# Editing a nanobody against a 4-hydroxybenzoyl-CoA thioesterase

Target, an alphaproteobacterial 4-hydroxybenzoyl-CoA thioesterase: MPRHLHPIRVYYEDTDAGGIVYHSCYLNFAERARTEMVRDLGISQQSLLQEGTAFAVRRAVVDFLRPARLDDLLTVETELCSVGGASLDLAQTIRRNDDGTELVRIEVRLGYITLSGRPTRLPAAMRDLFGTWISERQ

Starting nanobody, numbered sequentially: QVQLQESGGGLVQPGGSLRLSCAASGSGVGLLLMGWYRQPPGKQREWVATITSSGRTYYADSVKGRFAISRDNAKNTVYLQMNDLKPEDTAVYYCNAQKGPSESWGQGTQVTVSS

This is the structural model for those sequences.
Amino acid sequence: MPRHLHPIRVYYEDTDAGGIVYHSCYLNFAERARTEMVRDLGISQQSLLQEGTAFAVRRAVVDFLRPARLDDLLTVETELCSVGGASLDLAQTIRRNDDGTELVRIEVRLGYITLSGRPTRLPAAMRDLFGTWISERQ
Amino acid sequence: QVQLQESGGGLVQPGGSLRLSCAASGSGVGLLLMGWYRQPPGKQREWVATITSSGRTYYADSVKGRFAISRDNAKNTVYLQMNDLKPEDTAVYYCNAQKGPSESWGQGTQVTVSS
């Protein structure tokens, strides 16, 4: 399972007055993709929240290479790069479907936290599950 | 605090089968991940299988196709069906479960595969 793919249609609400996607919207697209990846892995974020934990973005590095426009169909590609004791590193690429153009490149570090905001270790089973995902990518 | 109790271990011949069970008690509601680890004689504990609350399963390469993990969410119980057992499967098998930020471990059940 080398990459998770999530489709996005650019809607009017995503664009600015110049007719291109406002830069912060790419972070929203990326977040939706990560949410669907985690769902597909079988991890319920609602259950994590009910039990007092969540994943939170600790760091994001974004390269805006080319703009997306109204009604473009995009794919967010998500790759799990590494699993730490309390963190995940992901690479996300947003491409336009029509021509495969790379529009935005994102490096994300997620922290596993309690709802008070304190870092907490990933349980062994969760780390091993994520480790299986990385191994299958190779 | 969640307490885990394994059962179903024993002595079996190569090629045989065993079914392990692990029941969670205490605050069993909200278990996210349940699974099995094993510690072979003289070796470090190793991961065997995991099942999510939605029923998605994951296996170590060494057991794929031979072992099947399942869970009964109403009973907060996880199972490991072990088929085509080999001497290399000899280990103490530990149940593991996650609730929130915490994880719990059972005391272990011995599985011995020998002729």

All structures and outcomes here are computed, and none rests on measurement.

## Trial 1: threonine 50 to phenylalanine, serine 53 to glutamine, proline 101 to aspartate

Q: How do these CDR2 and CDR3 edits fare against the starting nanobody?

A: They bring a large predicted gain, making this the incumbent. Phe50 covers the target's helical Ala125, Asp128 and Leu129, where threonine only grazed Ala125. Gln53 hydrogen-bonds to target Ser47. Asp101 keeps proline's contact with target Thr53 and adds a hydrogen bond to Thr120. Any of them could contribute.

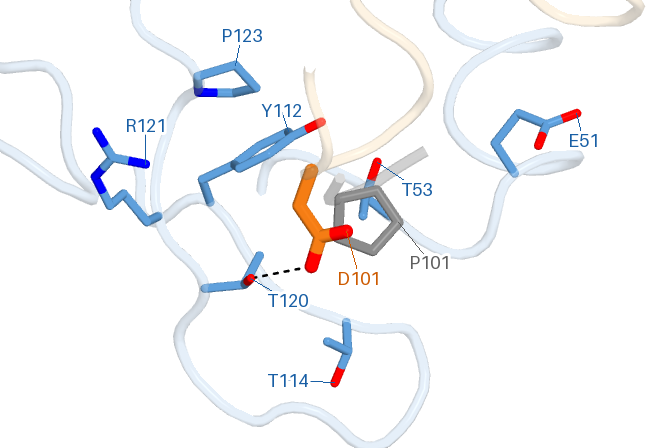
Proline 101 (gray) to aspartate (orange), with target residues including Thr53 and Thr120 in blue. Dashes in these pictures mark polar contacts in a single prediction; the discussion ignores those that don't recur across predictions.

## Trial 2: leucine 33 to tyrosine, glutamine 53 to asparagine, serine 54 to lysine

Q: What follows from editing CDR1 and CDR2 together?

A: Computed binding goes down sharply, and the incumbent stays. No reliable pose emerges, so explanations are tentative. Tyrosine may crowd the target's Ala125 and Leu129, where leucine packed, and the shorter asparagine may miss Ser47.

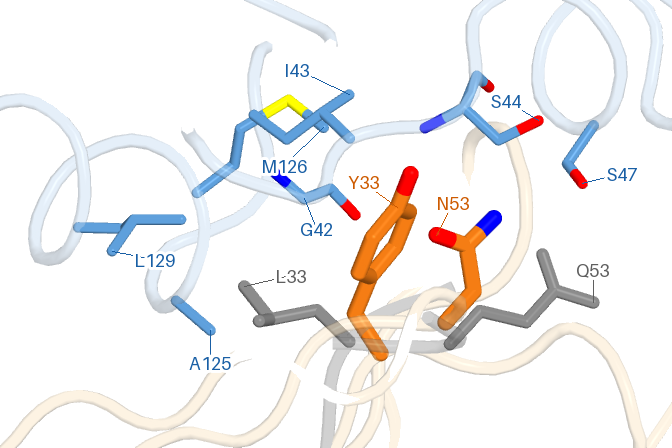
Leucine 33 to tyrosine and glutamine 53 to asparagine, overlaid on the earlier pose near target Ser47, Ala125 and Leu129.

## Trial 3: tyrosine 58 to histidine, aspartate 101 to isoleucine

Q: How does this CDR2 and CDR3 pair compare?

A: It is predicted to impair binding severely and is dropped. The nanobody's placement is uncertain. Isoleucine cannot make aspartate's hydrogen bond to target Thr120, but the histidine, replacing a contact with Leu41 and Leu129, could also matter.

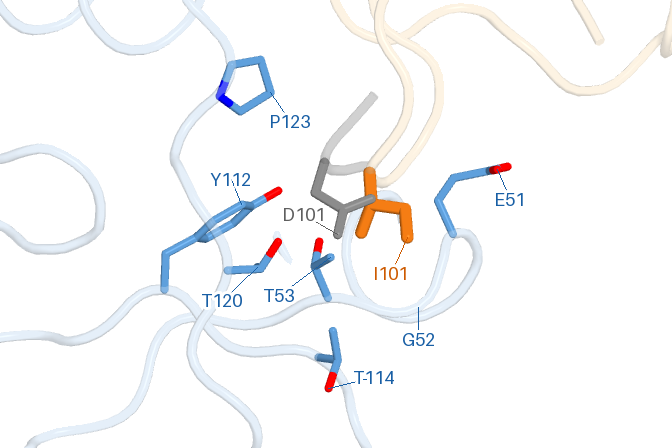
Aspartate 101 to isoleucine, near target Thr53 and Thr120.

## Trial 4: serine 54 to asparagine, glycine 100 to isoleucine, aspartate 101 to tyrosine

Q: What do larger side chains do here?

A: The result is a large predicted loss, with no dependable pose, so the incumbent remains. In CDR3, Gly100's backbone hydrogen-bonded to the target's strand residue Tyr112. Branched isoleucine may obstruct that approach, while tyrosine may not fit beside Thr120.

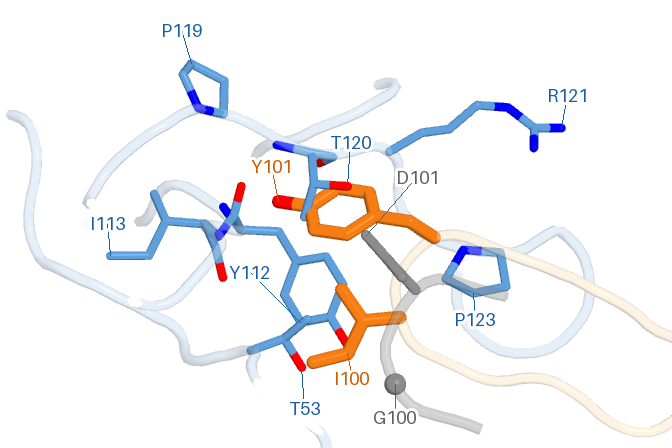
Glycine 100 to isoleucine and aspartate 101 to tyrosine, overlaid on the earlier pose near target Tyr112 and Thr120.

## Trial 5: leucine 33 to phenylalanine, serine 102 to threonine

Q: What happens with this CDR1 and CDR3 pair?

A: It is predicted to be deleterious and is discarded. Position 33 trades the target's Ala125 and Leu129 for Ile43 and Met126, and position 102 loses its faint contact with Pro123. The binder's Tyr37, Trp47 and Phe50 lose packing against target Asp128 or Thr132, suggesting a shift along that helix.

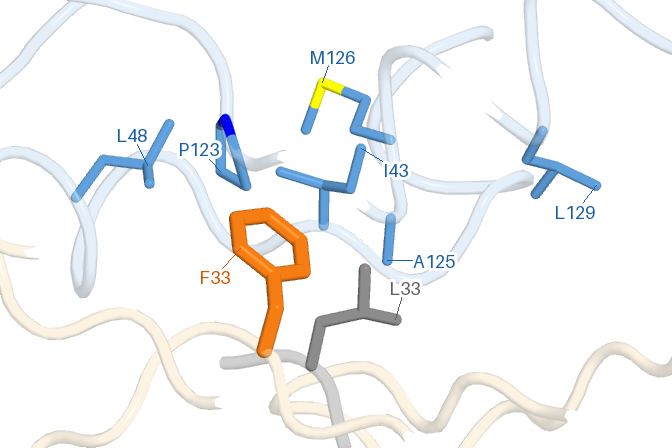
Leucine 33 to phenylalanine, among target Ile43, Ala125, Met126 and Leu129.

## Trial 6: glycine 30 to serine, phenylalanine 50 to threonine, tyrosine 58 to histidine

Q: How do these polar replacements fare?

A: Computed binding goes down, and the incumbent holds. Thr50 only brushes the target helix that phenylalanine covered, a plausible cause. His58 preserves tyrosine's contacts, and CDR1's Ser30, like glycine, just skims target Glu51.

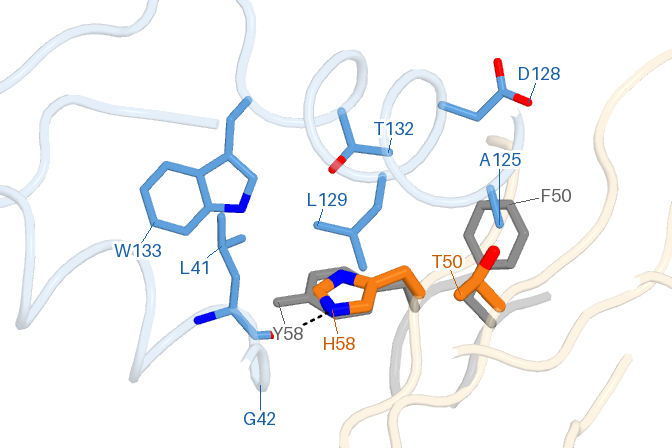
Phenylalanine 50 to threonine and tyrosine 58 to histidine, near target Leu41, Ala125 and Leu129.

## Trial 7: serine 54 to leucine

Q: What does a hydrophobic side chain do at this CDR2 position?

A: It is predicted to improve binding and joins the incumbent. Serine hardly reached the target's Gly42. Leucine lies against Arg39 and the Gly42, Ile43 and Ser44 loop, and its backbone hydrogen-bonds to Gly42's. Burying this surface probably steadies CDR2.

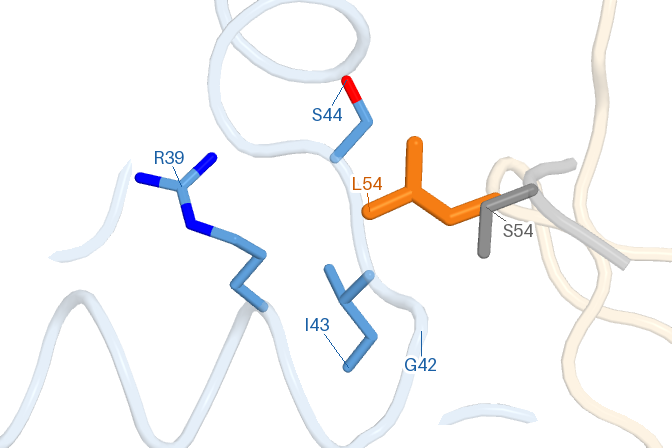
Serine 54 to leucine, beside target Arg39, Gly42, Ile43 and Ser44.

## Trial 8: tyrosine 58 to histidine

Q: What does this CDR2 edit do alone?

A: It is predicted to be neutral and is not adopted. Histidine retains the hydrogen bond to target Leu41's backbone and the packing on Leu129, so either polar ring seems adequate. This points toward the accompanying edits in trials 3 and 6, although the incumbent has since changed.

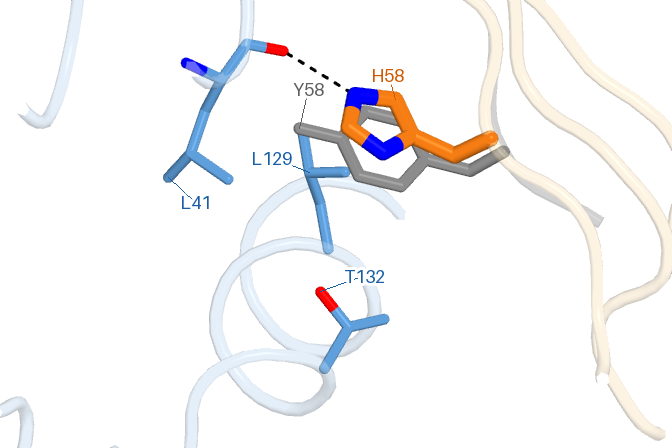
Tyrosine 58 to histidine, near target Leu41 and Leu129.

## Trial 9: leucine 33 to phenylalanine, glutamine 98 to phenylalanine

Q: What comes of aromatic rings in CDR1 and CDR3?

A: Computed binding goes up, and both edits are carried forward. Phe98 exchanges glutamine's hydrogen bond to the target's Met126 backbone for packing on Met126, keeping Pro123 and Ala125. Phe33 contacts Ala125 and Leu129, where leucine met Ala125 and Met126. This nonpolar patch plausibly suits rings, though Phe33 also featured in trial 5's loss and neither edit is isolated.

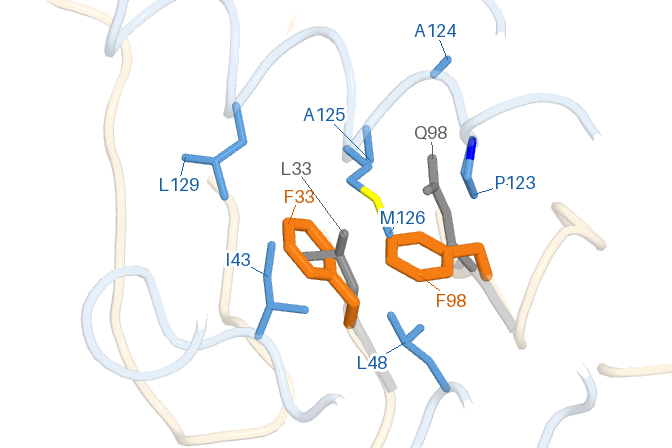
Leucine 33 and glutamine 98 to phenylalanine, near target Pro123, Ala125, Met126 and Leu129.

## Trial 10: leucine 54 to glycine, phenylalanine 98 to leucine

Q: What is the effect of smaller residues here?

A: They are predicted to diminish binding greatly and are rejected. Gly54 has no lasting hold on the target's Gly42 loop, and its CDR2 neighbours lose contacts too. Leu98 keeps target Pro123 and Met126 but loses Ala125.

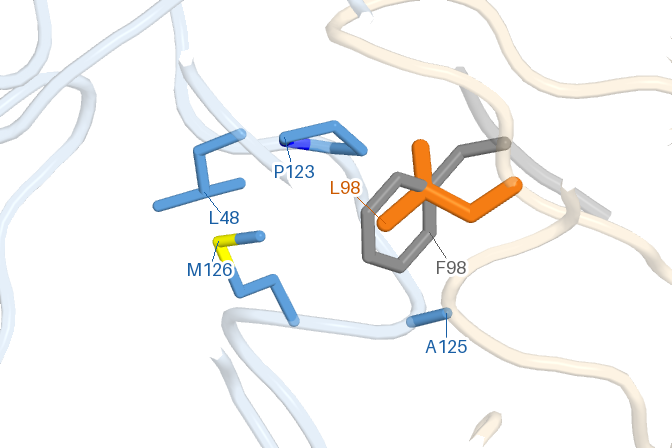
Phenylalanine 98 to leucine, near target Pro123, Ala125 and Met126.

## Trial 11: phenylalanine 33 to leucine, lysine 99 to glutamate, aspartate 101 to alanine

Q: How does this combination, which alters CDR3's charges, perform?

A: A large predicted loss leaves the incumbent in place. Lys99 rested against the target's Glu51, whereas glutamate scarcely meets it, perhaps through like-charge repulsion. Ala101 forfeits the hydrogen bond to target Thr120. Leu33 keeps phenylalanine's partners, making the CDR3 edits likelier causes.

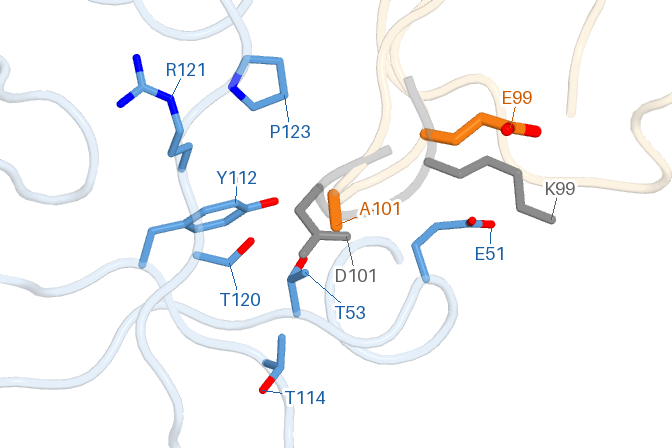
Lysine 99 to glutamate and aspartate 101 to alanine, near target Glu51 and Thr120.

## Trial 12: glutamine 53 to serine, tyrosine 58 to histidine

Q: What do these CDR2 edits do together?

A: They are predicted to impair binding and are set aside. Gln53 now packs on target Ser44 and makes a backbone hydrogen bond with Gly42, but serine only grazes both. Histidine's earlier neutrality implicates serine, although His58 here loses tyrosine's contact with target Trp133.

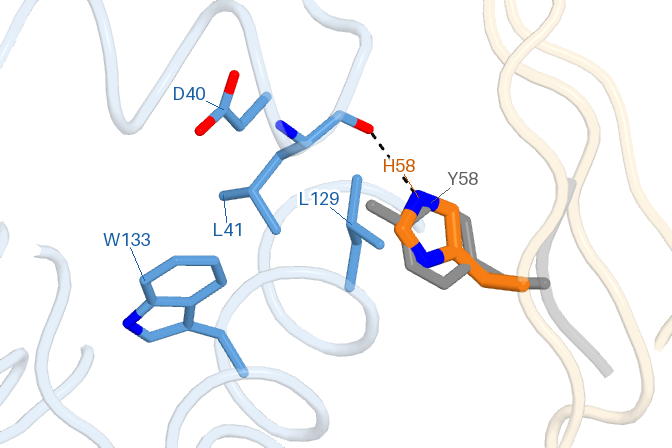
Tyrosine 58 to histidine, near target Leu41, Leu129 and Trp133.

## Trial 13: asparagine 96 to glycine, aspartate 101 to glutamate

Q: How does this CDR3 pair fare?

A: Computed binding goes down, so neither edit is kept. Glu101 still hydrogen-bonds to target Thr120, swaps Thr53 for Thr114 and adds a salt bridge to Arg118. Gly96 loses a marginal contact with target Ala125, and the binder's Phe98 and Glu103 also lose contacts. The contacts do not clearly explain the loss, though glycine may loosen the loop.

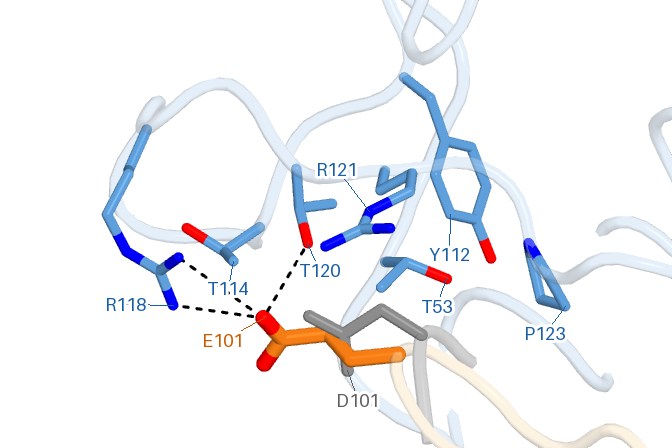
Aspartate 101 to glutamate, near target Thr114, Arg118 and Thr120.

## Trial 14: phenylalanine 50 to leucine

Q: What does an aliphatic side chain do at this CDR2 position?

A: The edit is predicted to be deleterious, and phenylalanine stays. Leucine reaches target Leu129 but loses Ala125 and Asp128. Together with threonine's poor coverage in trial 6, this suggests that spanning the helix takes a broad ring.

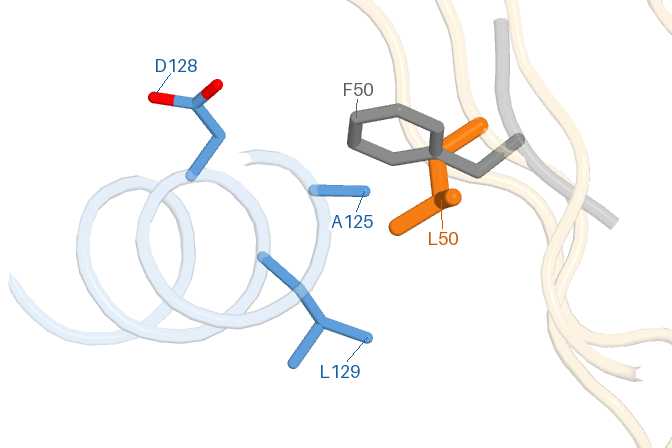
Phenylalanine 50 to leucine, facing target Ala125, Asp128 and Leu129.

## Trial 15: threonine 52 to lysine, phenylalanine 98 to methionine

Q: What happens with flexible side chains in CDR2 and CDR3?

A: Computed binding drops steeply, and the incumbent stands. No trustworthy pose is available. Thr52 sat against target Gly42 and hydrogen-bonded to its backbone, where lysine may be too long. Methionine may also cover the target's Pro123 patch less well.

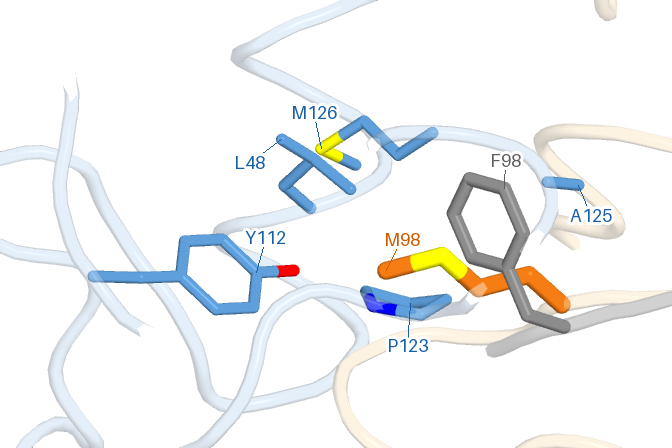
Phenylalanine 98 to methionine, overlaid on the earlier pose near target Pro123, Ala125 and Met126.

## Trial 16: leucine 54 to valine, phenylalanine 98 to tryptophan

Q: What follows from resizing these hydrophobic residues?

A: The outcome is a predicted loss, and both edits are dropped. Of leucine's target partners, the shorter Val54 keeps only Gly42. Trp98 reaches target Leu48 but gives up Ala125, as does the binder's Phe33. Either change in fit could be responsible.

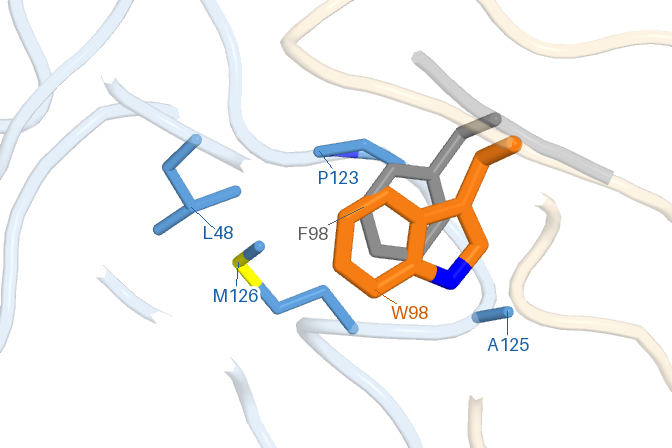
Phenylalanine 98 to tryptophan, near target Leu48, Pro123 and Met126.

## Trial 17: leucine 54 to glycine

Q: What does this CDR2 edit do alone?

A: It is predicted to diminish binding greatly, and leucine stays. Position 54 loses steady target contact, while the binder's Thr52 loses its hydrogen bond to Gly42 and Gln53 its packing on Ser44. Leucine thus appears to anchor CDR2, and its removal could suffice to explain trial 10.

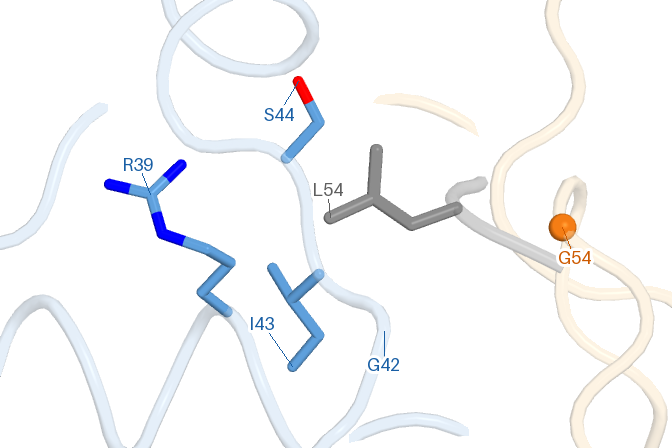
Leucine 54 to glycine, beside target Arg39, Gly42, Ile43 and Ser44.

## What the target wants

The best design comes from trial 9, with a confidently modelled interface and a large predicted gain over the start. It carries Phe33, Phe50, Gln53, Leu54, Phe98 and Asp101.

Final sequence: QVQLQESGGGLVQPGGSLRLSCAASGSGVGLLFMGWYRQPPGKQREWVAFITQLGRTYYADSVKGRFAISRDNAKNTVYLQMNDLKPEDTAVYYCNAFKGDSESWGQGTQVTVSS

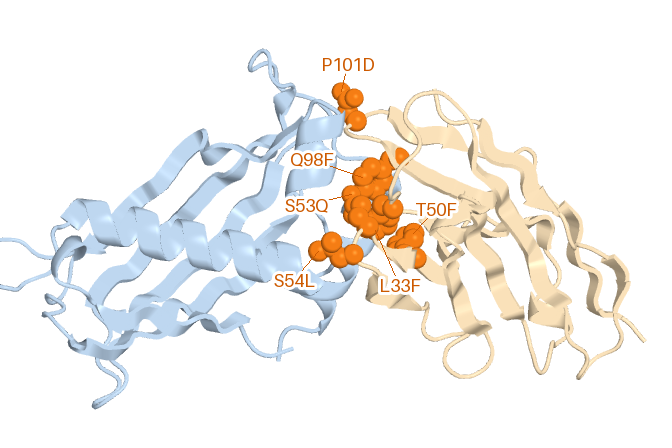
The final complex, with the target pale blue, the binder pale orange and changed side chains as orange spheres.

At the target's Gly42 loop, the predictions favor leucine at binder position 54, supported by Thr52 and Gln53, with tyrosine or histidine at 58. Across the target's Pro123 to Leu129 surface, they favor phenylalanine at 50 and, as a pair, at 33 and 98. Single edits give the firmest support for Leu54 and Phe50. The binder's Tyr37, Trp47, Arg56 and Glu103 also contribute contacts but are never varied.

Near the target's Glu51, Tyr112 and Thr120, the predictions favor retaining the binder's Lys99, Gly100 and Asp101: a positive side chain, a close-fitting backbone and a short hydrogen-bond acceptor. They disfavor shrinking 50 or 54 and, on less certain evidence from combined edits, lysine at 52, an acid at 99, bulk at 100 or nonpolar residues at 101.